Researcher: The target is a ParB/RepB/Spo0J family partition protein from Actinoplanes, possibly just one domain of it: MSEPVEIRLDRLLFPRPVPAGCDWAVIGLWVTHQRKTSSPVDPPIVVRPEGDYYRIVDGRHRTIAGHLAGRDAIAAIVEPNDE

The starting binder is an antibody Fv, with its heavy chain (HC) and light chain (LC) each numbered sequentially: VH: DVQLQESGPSLVKPSQTLSLTCSVTGDLISRSEWSWIRKFPGNRLEYMGYVSSSGQTQYNPSLKSRISITRDTSKNQYYLDLNSVTTEDTATYYCANDPYGYWGQGTLVTVSA VL: DIVLTQSPATLSVTPGNSVSLSCRASQSVFFFLHWYQQKSHESPRLLIKFAKSLLSGIPSRFSGSGSGTDFTLSINSVETEDFGMYFCQQDIDDQLTFGGGTKLEIK

The predicted pose of the binder on its target:
């Protein structure tokens, strides 16, 4: 089990199309939460490496909310790519 | 440094298939996302589609019935096939690396009888 | 379909002056708006991702702002190497639409 790391938001790649699977009310709650605290998001998002970037596996709502709340980075667990 | 180079014919006849190759150096195509974009006369850009690091493809819906993007990881190349071309497909075609924003030099393909 | 409208179509500027280029979306793209530069006889290159994030190696005189439907690319103290075409591009959907471009030219 990997330790969470902080990953820059501009290094995270979204699944496409972005609106698929988004619950914008949930995103709004995360924006409010992330604006009120500087703590790492909990649970951390889950990502896989993709070159110098990371593909989001889980955490689309928290990541969008981080952008909207003006954060620079987000706590993430990096999973290895499938063999 | 990542470099991309397009290659293929500069002239294609209507109704034929336009086939282009992008040769990539400086990174492995299996590690990133690779796309095709074209620039029409008059400077209009159109995103055509991409192949992901896992080999999944996504195409612009306006081209979906005619486009195929494939890759050969052993040659570090990826490819564009555009079927049933018309003169409206005349454009400069670019291959590109989406996350980093690197583009090839572009190749002009003219569709003319 | 999402339409990106860039204005002005052409912007003439004396080097050393500052400019702002507009991109407006027909519906919200939130922050999924990116800016590209294409100089004469060169390939396009990505300048800014997610409305505001400068890519590595892009001069700090470039900046981006906006969200939703209204976006601006600003160049503080334009240099001679900045002349060329500027395009915005959205990727919130699978069309990945580009704007029509703004030509930045010497006055």
């Amino acid at each position: 089990m990997s330790e969470p790391v902080e990953i820059r938001l501009d290094r995270l790649l979204f699944p496409r199309p972005v609106p698929a699977g988004c619950d914008w009310a949930v995103i709004g709650l995360w924006v409010t939460h992330q604006r009120k605290t500087s703590s790492p998001v909990d649970p951390p998002i889950v990502v896989r490496p993709e070159g110098d970037y990371y593909r989001i596996v889980d955490g689309r709502h928290r990541t969008i909310a981080g952008h909207l709340a003006g954060r620079d980075a987000i706590a993430a667990i990096v999973e290895p790519n499938d063999e | 440094d990542v470099q991309l180079q397009e290659s293929g014919p500069s002239l294609v006849k209507p109704s034929q298939t336009l086939s282009l190759t992008c040769s990539v150096t400086g990174d492995l195509i299996s590690r990133s996302e690779w796309s095709w974009i074209r620039k029409f006369p008059g400077n209009r850009l159109e995103y055509m589609g991409y192949v992901s690091s896992s080999g999944q493809t996504q195409y612009n819906p306006s081209l979906k019935s005619r486009i195929s993007i494939t890759r050969d990881t052993s040659k570090n190349q990826y490819y564009l096939d555009l079927n049933s071309v018309t003169t409206e497909d005349t454009a400069t075609y670019y291959c590109a690396n989406d996350p980093y924003g690197y583009w090839g030099q572009g190749t002009l393909v003219t569709v003319s009888a | 379909d999402i339409v990106l409208t860039q204005s002005p179509a052409t912007l003439s500027v004396t080097p050393g002056n500052s400019v702002s280029l507009s991109c407006r979306a027909s519906q919200s793209v939130f922050f999924f708006l990116h800016w590209y530069q294409q100089k004469s006889h060169e390939s396009p290159r990505l300048l800014i991702k997610f409305a505001k994030s400068l890519l590595s190696g892009i001069p700090s005189r470039f900046s981006g702002s906006g969200s939703g439907t209204d976006f601006t690319l600003s160049i503080n103290s334009v240099e001679t190497e900045d002349f060329g075409m500027y395009f915005c591009q959205q990727d919130i959907d699978d069309q990945l639409t580009f704007g029509g471009g703004t030509k930045l030219e010497i006055k």

Where does it sit?

Modeller: These structures and binding effects are all computed, not measured, and may be mistaken. The LC lays phenylalanines against target F14 and V18 in a loop, and W24, I64, H67 and L68 in helices. HC E33 and LC D91 form salt bridges with target R16, and HC CDR3 meets the strand residue Y53. This design is our first reference.

Researcher: What does HC P99->Q, in CDR3, do?

Modeller: It is predicted to stabilize the complex. Proline offers only a backbone hydrogen bond to target Y53. Glutamine hydrogen-bonds to target R55 and the F14 backbone and lies against R16, probably because its amide can both donate and accept. Nearby, HC S32 gains a hydrogen bond to target E50 and HC D98 a salt bridge to R16, while HC E33 loses its bridge to R55. This becomes the reference.

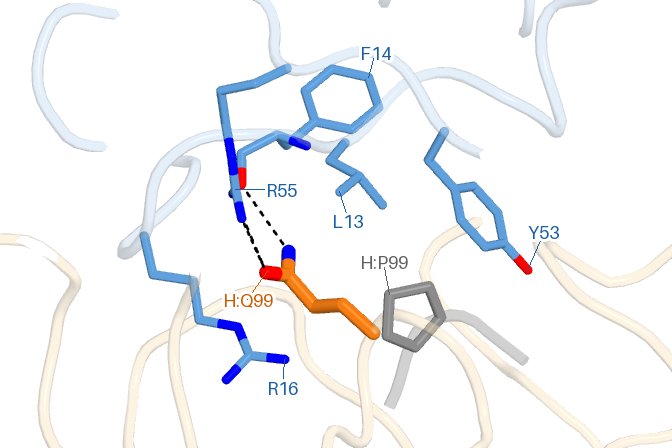
HC P99->Q near target F14, R16, Y53 and R55, with the old side chain gray, the new one orange and the target blue. Each close-up shows one of several predicted models, with close polar atoms joined by dashes; some don't hold up in repeat predictions, and the text doesn't count them.

Researcher: And LC F31->N, in CDR1?

Modeller: Predicted binding is far weaker. The phenylalanine nestles among target F14, I64, H67 and L68, a largely hydrophobic patch. With asparagine the complex cannot be placed reliably, so there are no new contacts to read. A small polar amide presumably cannot replace the ring, and F31 stays.

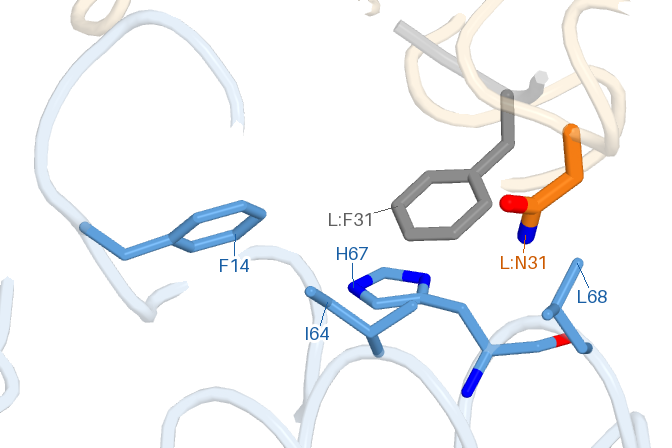
LC F31->N beside target F14, I64, H67 and L68.

Researcher: What about LC I92->F, in CDR3?

Modeller: That design ranks better and takes over as the reference. Isoleucine touches target P19 and makes a backbone hydrogen bond with V18. Phenylalanine keeps both and also presses against V18 and W24, so the larger ring seems to cover more of this nonpolar surface.

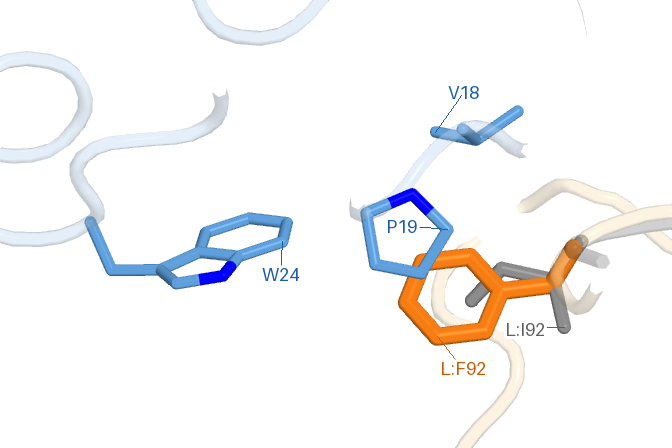
LC I92->F with target V18, P19 and W24.

Researcher: How does LC D94->W, in the same loop, compare?

Modeller: It is predicted to be tolerated, with no real change. Aspartate and tryptophan both rest on target P17, and the extra bulk finds no further partner. The reference keeps D94.

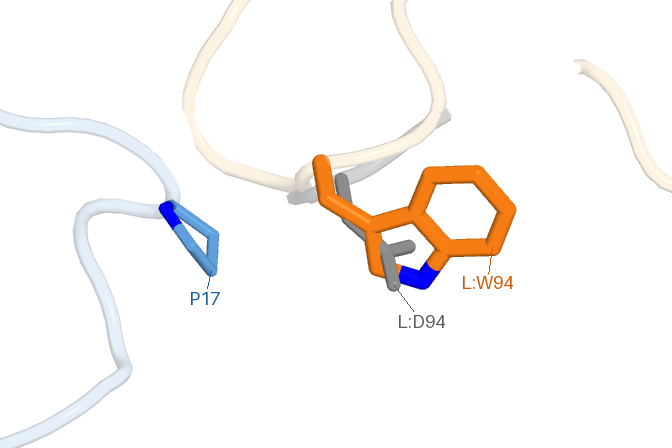
LC D94->W next to target P17.

Researcher: What happens with LC F50->L/L55->Y, in CDR2?

Modeller: The design is predicted to bind more weakly, so neither is kept. LC F50 spans target D10, F14 and H67, whereas leucine reaches only H67. Position 55 just grazes target Y53 with either side chain. The lost ring is the likelier cause, though the pair cannot establish that.

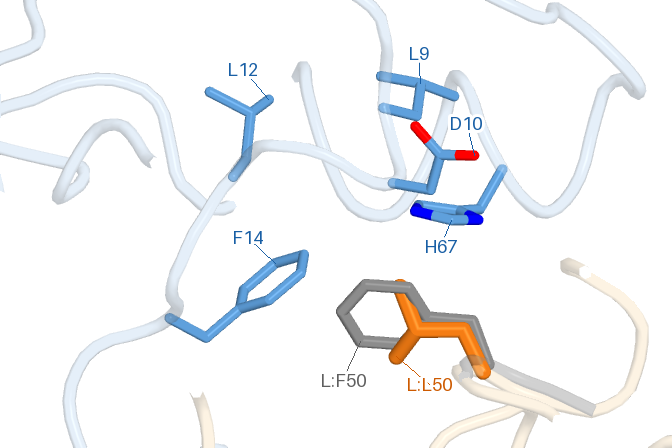
LC F50->L near target D10, F14 and H67.

Researcher: And HC Y102->S together with LC F31->T?

Modeller: It ranks worse, and the reference stands. HC Y102, in CDR3, hydrogen-bonds to target D52, while serine has no lasting contact. LC T31 retains only target L68 from the patch that phenylalanine covers. Either loss could contribute.

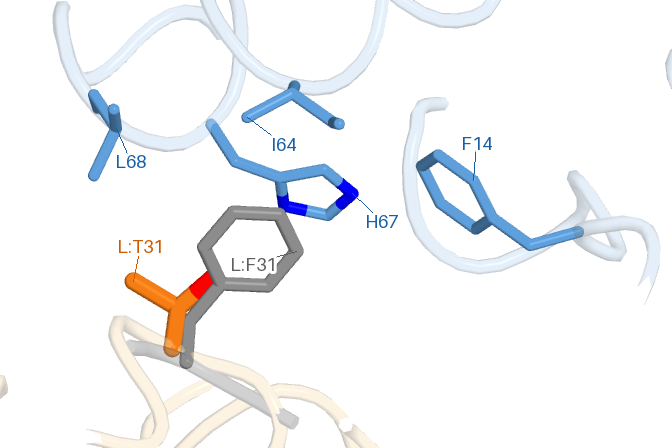
LC F31->T, from the paired substitution, with target F14, I64, H67 and L68.

Researcher: What does LC F31->T do alone?

Modeller: It is predicted to be severely damaging. Threonine gives up target F14 and I64 and only brushes H67 and L68. LC F32 picks up I64, apparently without compensating. As with asparagine, a small polar side chain seems unable to fill this patch, so F31 remains. The contacts do not explain why the paired design suffers less.

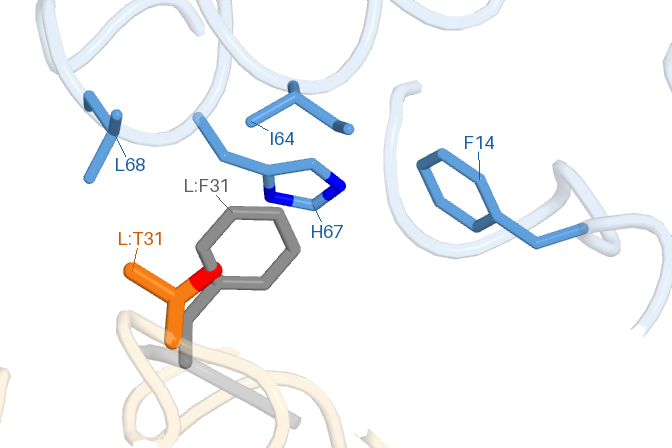
LC F31->T alone, facing target F14, I64, H67 and L68.

Researcher: How about HC D98->E, in CDR3?

Modeller: The substitution is predicted to destabilize the complex and is dropped. Both acids form a salt bridge with target R16, but the arginine's other partners change: it loses LC D91 and gains HC E33, Y47 and Y50. The longer side chain may disturb this arrangement, although the contacts alone give no clear reason.

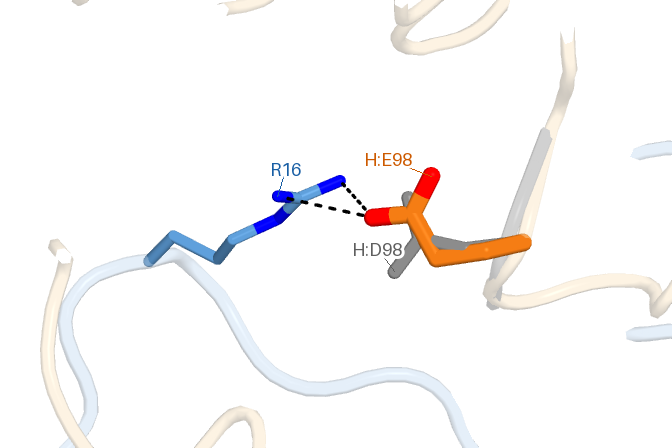
HC D98->E beside target R16.

Researcher: And LC F30->I, in CDR1?

Modeller: Predicted binding is essentially unchanged. Isoleucine lies against target W24 just as phenylalanine does, suggesting that this contact does not require an aromatic ring. The reference retains F30.

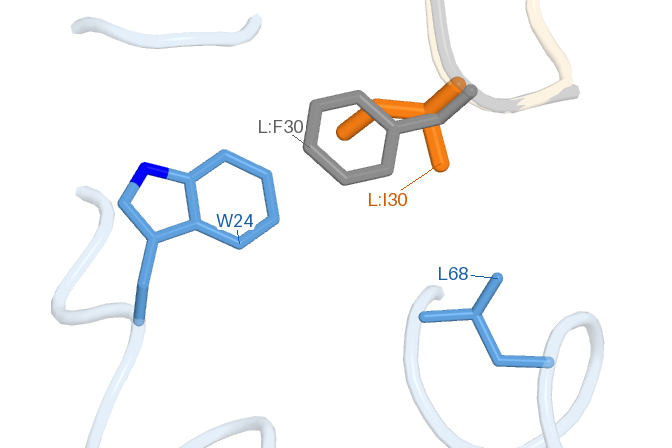
LC F30->I near target W24 and L68.

Researcher: What comes of LC F50->M?

Modeller: It ranks worse. Methionine preserves the contacts with target F14 and H67 but loses D10, and HC E33 regaining its salt bridge to R55 does not offset the change. A flexible chain probably covers this surface less well than a flat ring, consistent with the leucine design. F50 stays.

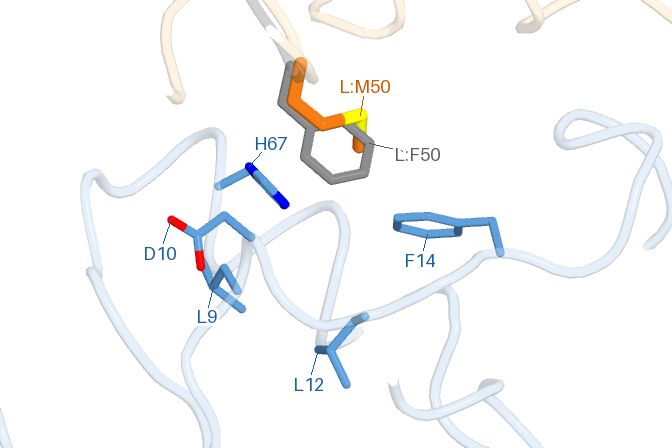
LC F50->M with target D10, F14 and H67.

Researcher: And LC F50->N/F92->M?

Modeller: That design is predicted to bind much more weakly. LC N50 loses target D10 and F14 and hardly reaches H67, and LC S53 also leaves D10. LC M92 holds target W24 but loses V18, including the backbone hydrogen bond, and P19. With both rings removed together, the cost cannot be divided between them. The reference is unchanged.

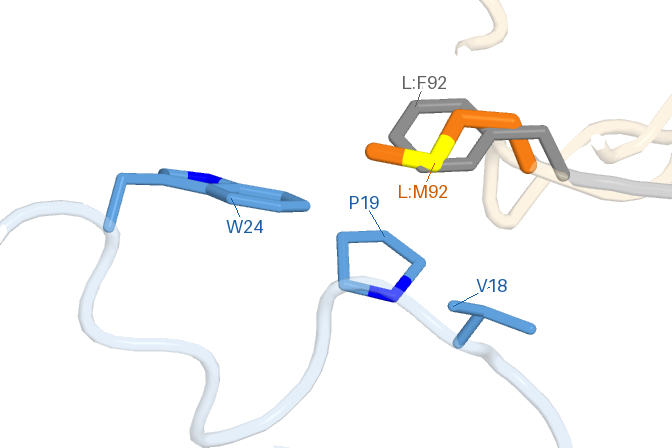
LC F92->M, from the paired substitution, near target V18, P19 and W24.

Researcher: What about HC Y100->R with LC D94->E, one in each CDR3?

Modeller: Together they are predicted to be advantageous, giving a new reference. Arginine lies along target L13, E50 and Y53 as tyrosine does, but without the hydrogen bond to E50. Its positive charge may suit that acidic neighborhood, though no salt bridge appears. LC E94 still rests on target P17. Meanwhile HC E33 gains salt bridges to target R16 and R55, and LC D91 lets go of R16. Neither substitution can be credited alone.

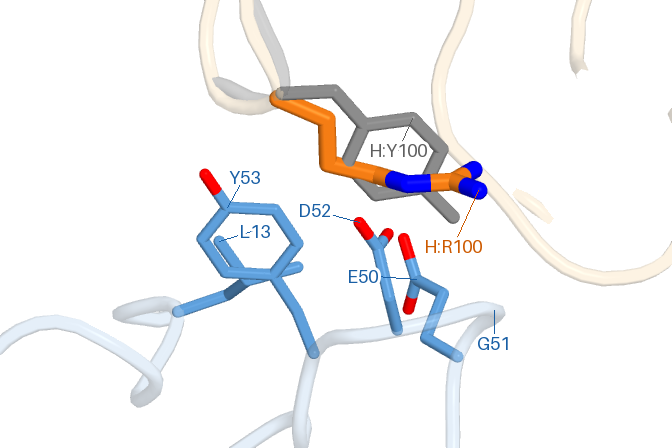
HC Y100->R near target L13, E50, D52 and Y53.

Researcher: How does HC R31->N/R100->L fare?

Modeller: Predicted binding is weaker, so both arginines remain. In CDR1, HC R31 touches target N81, while asparagine merely skims E50. HC L100 keeps target L13 and Y53 but loses E50. Removing positive charge near an acidic stretch could be responsible, as could the shorter reach at either position.

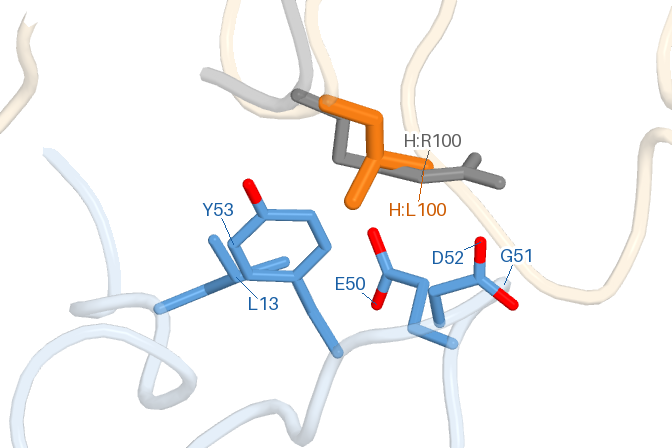
HC R100->L, from the paired substitution, with target L13, E50 and Y53.

Researcher: And LC F92->N?

Modeller: It is predicted to destabilize the complex and is not kept. Phenylalanine covers target V18, P19 and W24, but asparagine touches only P19. Target R16 also trades HC E33 for LC D91. Taken with the isoleucine and methionine designs, this suggests that the spot prefers a broad hydrophobic side chain.

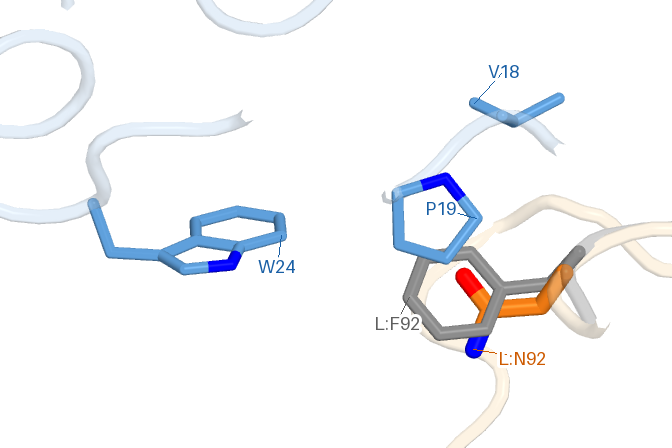
LC F92->N beside target V18, P19 and W24.

Researcher: What does HC Y50->M, in CDR2, do?

Modeller: It ranks about level with the reference, which stays. The tyrosine by now only grazes target R16, and methionine makes no persistent contact, so there seems little to lose. Target R16 exchanges HC E33 for LC D91, and its backbone gains a hydrogen bond from HC Q58, with no net benefit.

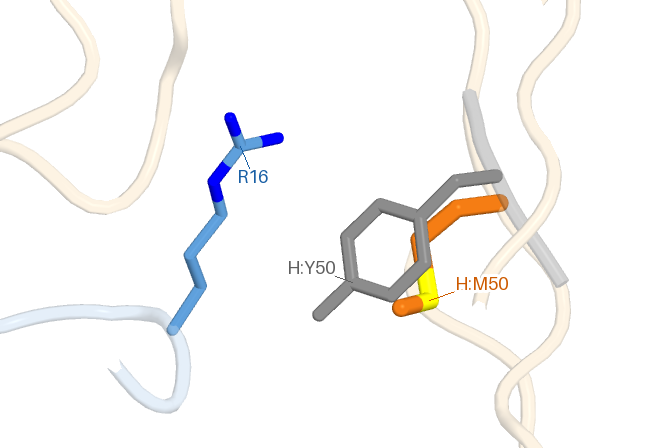
HC Y50->M near target R16.

Researcher: Which design is best overall?

Modeller: The one carrying HC P99->Q/Y100->R and LC I92->F/D94->E. It ranks far better than the start, and its interface is predicted with confidence. Its sequence is: VH: DVQLQESGPSLVKPSQTLSLTCSVTGDLISRSEWSWIRKFPGNRLEYMGYVSSSGQTQYNPSLKSRISITRDTSKNQYYLDLNSVTTEDTATYYCANDQRGYWGQGTLVTVSA VL: DIVLTQSPATLSVTPGNSVSLSCRASQSVFFFLHWYQQKSHESPRLLIKFAKSLLSGIPSRFSGSGSGTDFTLSINSVETEDFGMYFCQQDFDEQLTFGGGTKLEIK

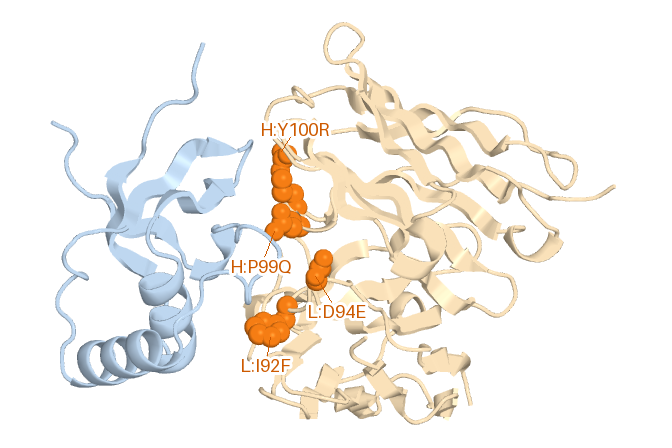
The whole final complex, with the target pale blue, the binder pale orange and side chains that differ from the start as orange spheres.

Researcher: So what does this target want from a binder?

Modeller: The predictions favor aromatic LC side chains over its hydrophobic surface: F31 against target F14, I64, H67 and L68, F50 across D10, F14 and H67, and F92 over V18, P19 and W24. Smaller or polar replacements are best avoided there, especially at LC 31, and even methionine falls short at LC 50.

On the polar side, they favor glutamine at HC 99 to link target R55 and the F14 backbone, and acids around R16, with aspartate rather than glutamate at HC 98. Arginine at HC 100 suits the L13, E50 and Y53 surface, though its support comes only from paired substitutions. LC 30, LC 94 and HC 50 look more permissive.